Designing a minibinder against Acidithiobacillus TsaE

A tyrosine on a surface loop is the most distinctive residue of the site examined here, offering both an aromatic face and a hydroxyl group that can form hydrogen bonds. It belongs to the target, the tRNA threonylcarbamoyladenosine biosynthesis protein TsaE from Acidithiobacillus. The binder is a helical protein of 86 residues. All structures and binding outcomes described here are computed, and none is measured.

Target sequence: MDWDFPSADICQSWGAALAQTLRAPAVIYLEGDLGVGKTTLAQGILRALGVTQSIKSPTYTLLETYETKSGLAHHLDLYRLNDPEELEFIGIRDYLATPALWLIEWPERGKGHLPGADLKLHLHIQADARHHLSATAQHVRAEAWVQALPVDLASIT

Starting binder: DLEEFFDRYYEELERLYRRYERRMETGDEEEVYEEFFEEAWELVRRFYRELRRRFPRERRSDERRLIRRLFAYFKRLLKRLIRRLR

The predicted pose of the binder on its target:
């Protein structure tokens, strides 16, 4: 299912809408090149789940964890990962023991060491500076989250 | 032993931080930050590799604890350095 946004600001609003329809525990992959809006989308989800403190990009720290109204959320950015085995530095297996929402940027860099996605979100910037988002559910549960999104978000031009 | 091995890497990471903290005052802040990240990350990676090479598998939970401690220190140093950019 696909959306076109006139600006990056709508990425935050789209994330906020998804936060209302998704059900933790969940794993969401955020795919796309630098600057396409992955972090903005993640911030929109976290804000809608009640995170009020500063939300810092985990590009250098690998992982940042937040308490939300619906439980723990982990924001992971693997842009700088050279080897998936480096996820052992944060003790990722210990984090997996507790049900949580996972928001994972650059998931391809952690292949074989990440929880499997429930939902994959792919973003890119079109030639006219509009943002395009493709949502691919990996199973029926996640498909329901996407189908529950407001129709006006899907028809933004 | 394992704790001495950890202490050496912890001290080396601290020395690296102090060197880059001084460079932050005279260099391009973003470039200095990027270089620190790359060298410090490599130091943590070497610690992880040497742990697995030097110590038996029976110490596995101790090794995981120590790698997480070193990485936590690395994250604290990164956050301290980035505050100088603001």
């Amino acid at each position: 299912m696909d959306w076109d946004f006139p600006s990056a600001d709508i990425c935050q609003s789209w994330g906020a809408a998804l936060a209302q329809t998704l059900r933790a525990p969940a794993v969401i992959y955020l795919e796309g090149d630098l600057g396409v809006g992955k972090t903005t989308l993640a911030q929109g989800i976290l804000r809608a789940l009640g995170v009020t403190q500063s939300i810092k990009s985990p590009t250098y720290t690998l992982l940042e964890t937040y308490e939300t109204k619906s439980g723990l959320a982990h924001h992971l950015d693997l842009y700088r990962l050279n080897d998936p085995e480096e996820l052992e530095f944060i003790g990722i297996r210990d984090y997996l023991a507790t049900p949580a929402l996972w928001l994972i940027e650059w998931p391809e860099r952690g292949k074989g060491h990440l929880p499997g996605a429930d939902l994959k979100l792919h973003l890119h910037i079109q030639a006219d500076a509009r943002h395009h988002l493709s949502a691919t559910a990996q199973h029926v549960r996640a498909e329901a989250w996407v189908q529950a999104l407001p129709v006006d978000l899907a028809s933004i031009t | 032993d394992l704790e001495e091995f950890f202490d050496r890497y912890y001290e080396e990471l601290e020395r690296l931080y102090r060197r880059y903290e001084r460079r932050m005052e005279t260099g391009d802040e973003e470039e200095v930050y990027e270089e620190f990240f790359e060298e410090a990350w490599e130091l943590v990676r070497r610690f992880y590799r040497e742990l697995r090479r030097r110590f038996p598998r029976e110490r596995r939970s101790d090794e995981r604890r120590l790698i997480r401690r070193l990485f936590a220190y690395f994250k604290r140093l990164l956050k301290r350095l980035i505050r100088r950019l603001r």

In the starting model, that tyrosine, target Y60, is surrounded by binder Y33, E34 and F37 from helix 2 and L78 from helix 3. Target F89 lies on a helix beside the acidic E85, E86 and E88, and meets binder W41, V44, R45, Y48, I67 and F71. Each step alters the best design so far, called the parent, and is judged against it.

1. Think of F71→L, F74→M and L78→M together as a predicted downgrade to binding. In the parent, these helix 3 residues span the site: F71 rests against target L62, F89 and I90, while L78 meets target Y60 and F74 only grazes it. The variant cannot be placed reliably on the target, so its contacts are unknown. Losing the ring at position 71 may leave a hydrophobic patch poorly covered, but no single change can be blamed. The parent is kept.

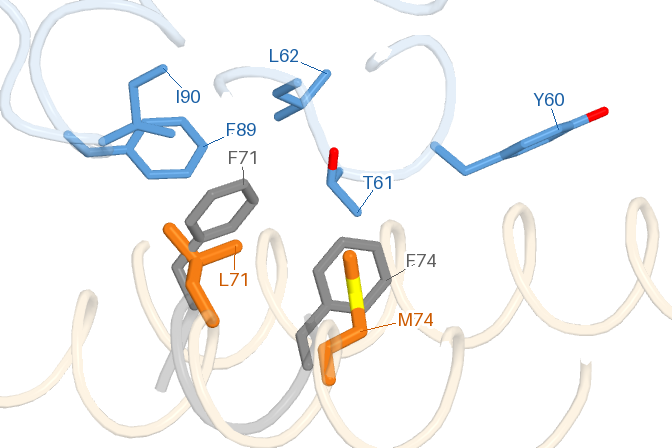
F71→L and F74→M are shown near target Y60, L62, F89 and I90, with old side chains in gray, new ones in orange and target residues in blue. Only one of the repeated predictions is pictured each time, with dashes for its possible hydrogen bonds; the discussion ignores those that don't recur across predictions.

2. With R52→K in place, the binder appears to match the parent in predicted binding. Binder R52, on helix 2, only brushes target E85, and the lysine finds no lasting partner. The hydrogen bond from binder W41 to target E86 also disappears. A peripheral position plausibly tolerates one positive side chain in place of another, but the change is not carried forward.

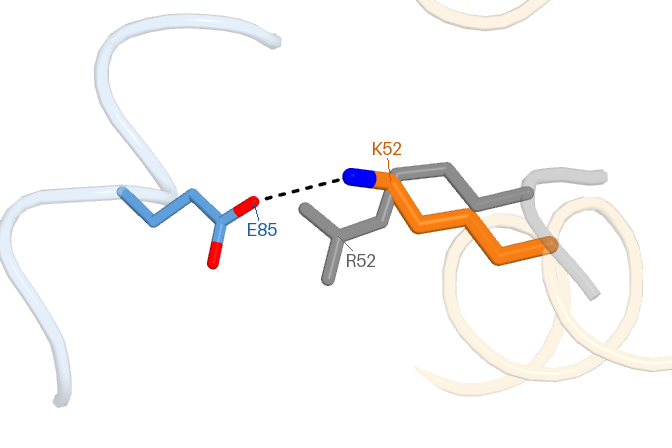
R52→K is shown beside target E85.

3. Carrying R68→Y, the binder is predicted to bind worse than the parent. The arginine, on helix 3, lies against target I90 and G91 and forms a salt bridge with D94. Tyrosine touches G91 and D94 but cannot pair charges, and binder Y48 loses contact with target E88. A rigid ring may fit this spot too poorly to make up for what the arginine supplies. The change is dropped.

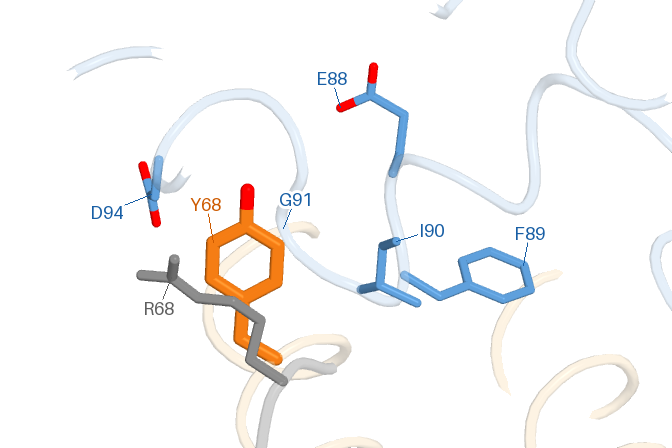
R68→Y is shown with target I90, G91 and D94.

4. I67→F amounts to a downgrade in modelled binding. Both side chains reach target F89 from helix 3, but the surrounding contacts shift. Binder W41 gains target I90 and binder L78 gains target T61, whereas binder Y48 loses its packing against target E85 and E88, and binder R68 leaves target G91. The larger ring probably disturbs the fit around an already well covered F89, and isoleucine stays.

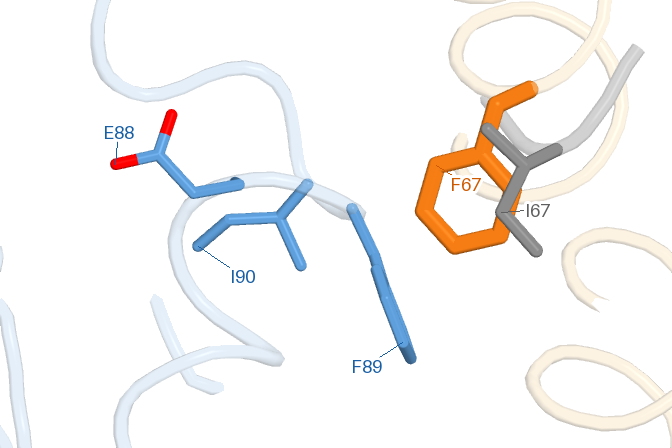
I67→F is shown with target E88, F89 and I90.

5. With R64→D in place, the binder is expected to underperform the parent. Binder R64, on helix 3, sits near target R93, so reversing its charge could in principle turn repulsion into attraction. Yet the short aspartate makes no stable contact, while binder Y48 parts from target E88 and binder L78 from target Y60. The local contacts do not explain the result. The arginine is retained.

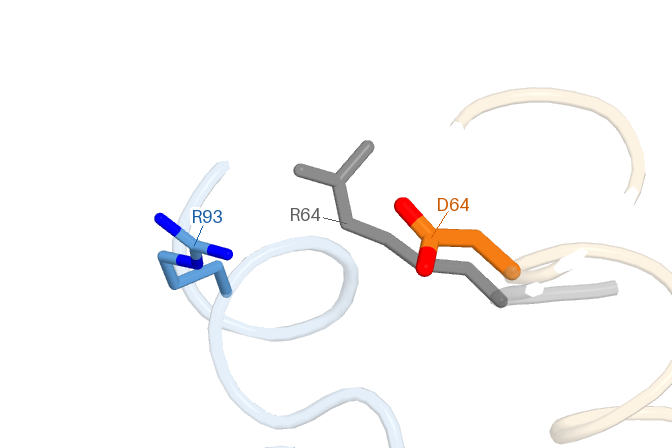
R64→D is shown near target R93.

6. Carrying L78→D, the binder binds worse than the parent in the prediction. Leucine presses against target Y60, whereas aspartate only skims Y60 and T61. Binder K75 loses its hydrogen bond to the backbone of target L63, binder Y48 loses target E88, and binder R45 exchanges contact with target F89 for a hydrogen bond to the backbone of target R80. A short, charged group seems a poor cover for an aromatic ring. The change is set aside.

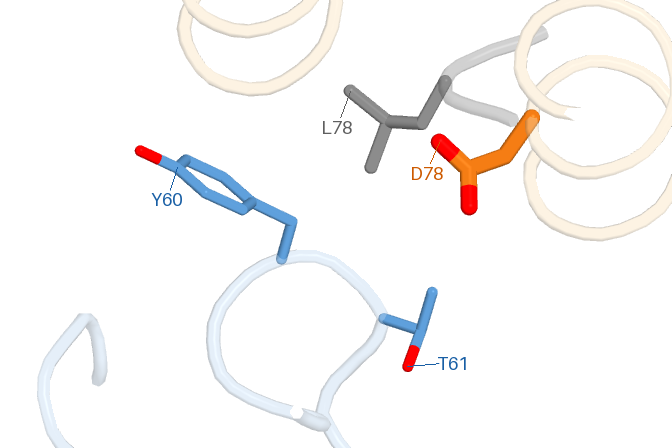
L78→D is shown with target Y60 and T61.

7. Think of I67→L, R68→Y and K75→L as a large downgrade to predicted binding. In the parent, these helix 3 positions meet target F89, the stretch around G91 and D94, and T61 and L63, respectively. The new side chains can form neither the salt bridge to D94 nor the hydrogen bond to the L63 backbone, although no dependable model of the complex shows what they do instead. R68→Y is unfavorable alone, and the shares of the other changes cannot be separated. None is kept.

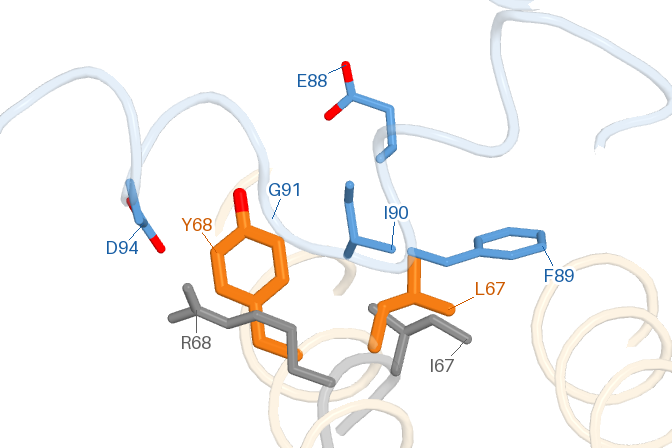
R68→Y and I67→L are shown with target F89, I90, G91 and D94.

8. With Y33→F, F71→Y and K79→Y in place, the binder appears level with the parent in computed binding. Binder F33 still lies against target Y60, suggesting that this contact needs no hydroxyl. Binder Y71 gains a hydrogen bond to the backbone of target T61 and keeps I90, but loses L62 and F89. Binder Y79 replaces the salt bridge to target E64 with a hydrogen bond and leans on target K56 and T61. Gains and losses may cancel, and the parent stands.

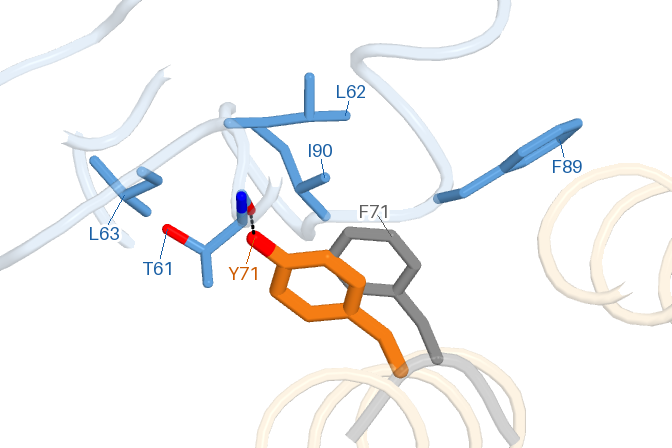
F71→Y is shown with target T61, L62, F89 and I90.

9. Carrying Y33→L, F71→L and L78→H, the binder is predicted to bind far worse than the parent. Binder positions 33 and 78 normally flank target Y60, and position 71 covers target L62, F89 and I90. Removing aromatic rings and introducing a polar histidine could weaken both regions at once. The variant's placement is too uncertain to check this, and it is discarded.

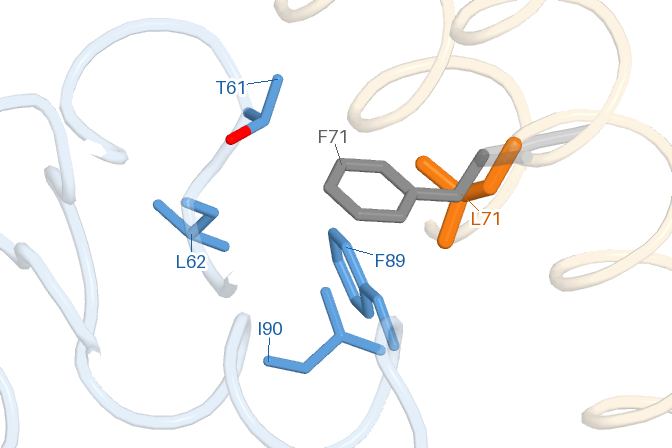
F71→L is shown with target T61, L62, F89 and I90.

10. L78→K counts as a predicted downgrade. Lysine gives up the leucine's contact with target Y60 and only just reaches T61. Binder E34 loses its salt bridge to target R80, and binder W41 loses its hold on target E86, although binder R45 gains a hydrogen bond to the R80 backbone. Together with step 6, this suggests that charge of either sign is unwelcome at position 78. The parent is unchanged.

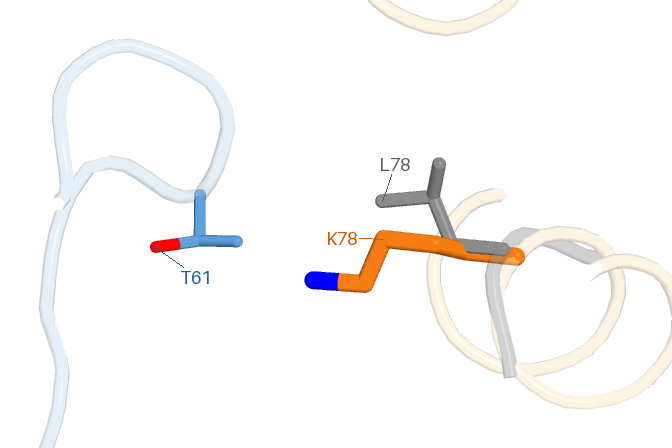
L78→K is shown near target T61, with the old binder laid onto the new pose.

11. With Y33→L, W41→N and Y48→W in place, the binder is expected to fall far short of the parent. All lie on helix 2, where Y33 meets target Y60 and Y48 forms a hydrogen bond to target E85. Binder W41 spreads over target L81, E86 and F89 and donates a hydrogen bond to E86. Asparagine cannot supply so broad a surface, which is a plausible cause, but the changes are not isolated and no trustworthy bound structure emerges. They are not carried forward.

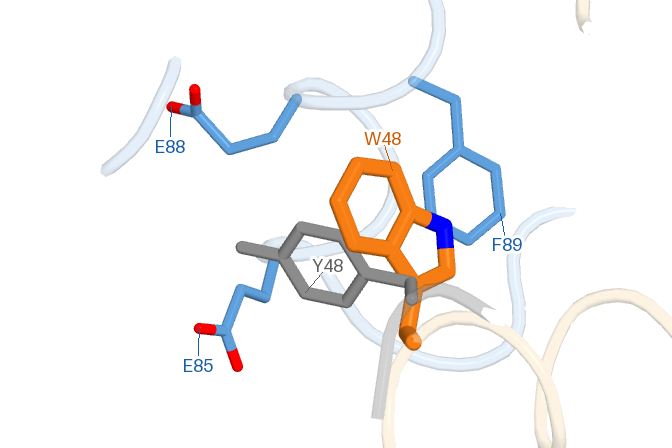
Y48→W is shown with target E85, E88 and F89, with the variant laid onto the earlier design's pose.

12. Carrying L78→M, the binder is modelled to bind better than the parent. Methionine preserves the contact with target Y60. Elsewhere, new packing appears between binder E34 and target R80, binder F37 and target L62, and binder R68 and target D94, while E34 loses its hydrogen bond to Y60. A flexible, unbranched, nonpolar side chain may let the helices settle more closely. The result also suggests that the loss in step 1 arises from the accompanying changes or their combination. This variant becomes the parent.

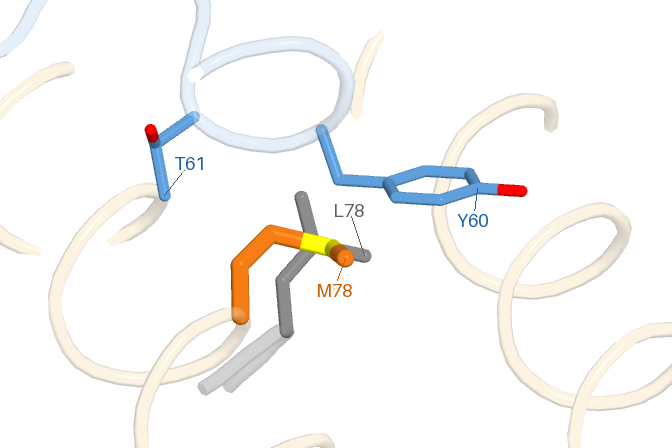
L78→M is shown with target Y60 and T61.

13. Think of F37→Y as a downgrade to computed binding. On helix 2, the new ring still meets target Y60 and R80 but no longer reaches L62. Binder W41 loses target L81, and binder E34 regains its hydrogen bond to Y60 while giving up packing against R80. The added hydroxyl may be hard to accommodate in this partly nonpolar space, and phenylalanine remains.

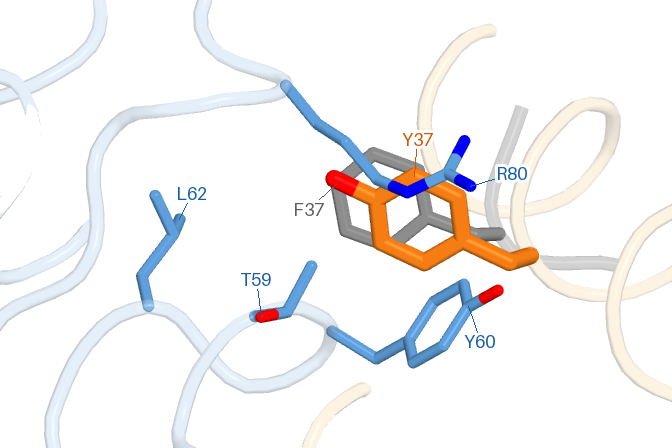
F37→Y is shown with target T59, Y60, L62 and R80.

14. With Y33→F, E34→D and R68→I in place, the binder is predicted to outbind the parent. Binder F33 stays against target Y60, and the shorter D34 forms a hydrogen bond to Y60 while retaining the salt bridge to target R80. Binder I68 gives up the bridge to target D94 and rests on G91, where the absence of a side chain may suit a compact hydrophobic partner. Binder I82 also reaches Y60, while binder W41 loses target L81. No change earns the credit alone, but the salt bridge from position 68 is evidently dispensable in this setting. All three pass into the new parent.

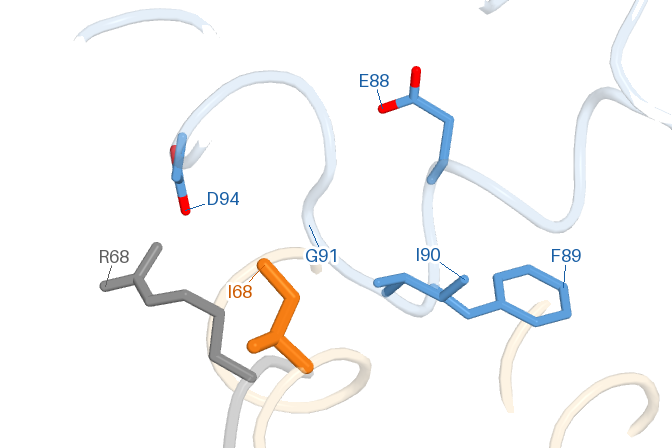
R68→I is shown with target I90, G91 and D94.

15. Carrying F71→Y, the binder is expected to bind better than the parent. The ring keeps target F89 and I90 and loses L62, while its hydroxyl forms a hydrogen bond to the backbone of target T61. A salt bridge between binder E38 and target R80 is lost. The hydroxyl probably helps because it finds a partner while most of the ring's packing survives. The same change comes with no net gain in step 8, where the other residues differ and the F89 contact is missing. Here it is kept.

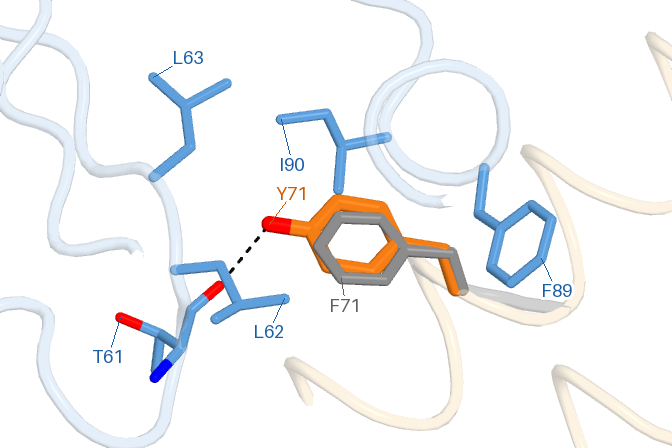
F71→Y is shown among target T61, L62, L63, F89 and I90.

The best design overall is the product of step 15. It carries Y33→F, E34→D, R68→I, F71→Y and L78→M, and its predicted binding is far better than that of the starting binder, with a confidently modelled interface.

Final binder: DLEEFFDRYYEELERLYRRYERRMETGDEEEVFDEFFEEAWELVRRFYRELRRRFPRERRSDERRLIIRLYAYFKRLMKRLIRRLR

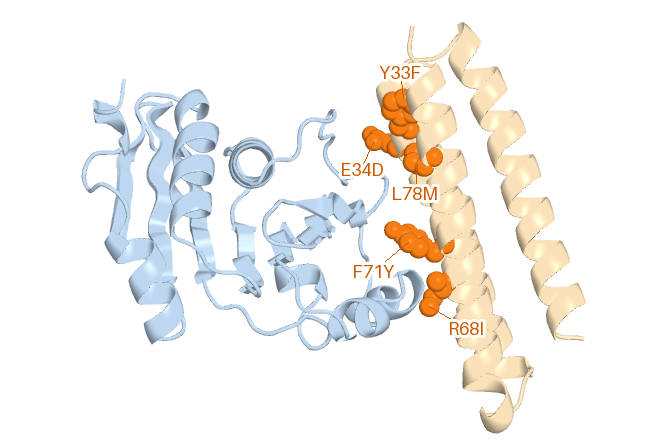
The whole final complex is shown with the target in pale blue, the binder in pale orange and the side chains that differ from the start as orange spheres.

The predictions favor a binder that encloses both target Y60 and target F89. Around Y60, they favor phenylalanine at binder positions 33 and 37, methionine at 78 with I82 nearby, and an acidic residue at 34 that reaches both Y60 and target R80. Around F89, the best model retains binder W41, V44, Y48 and I67, although only the last is varied alone. It adds a tyrosine at 71 that bonds to the target backbone and a compact nonpolar residue at 68. Polar contacts complete the interface, with binder R45, R52, R64 and K79 pairing with target E86, E85, D94 and E64, respectively, and binder K75 bonding to the backbone of target L63.

The predictions disfavor charge at binder position 78, a hydroxyl on the ring at 37, aromatic bulk at 67 or 68, and aspartate at 64. Combinations that remove the ring at 41 or 71 also fare poorly, though the evidence against each individual change is weaker.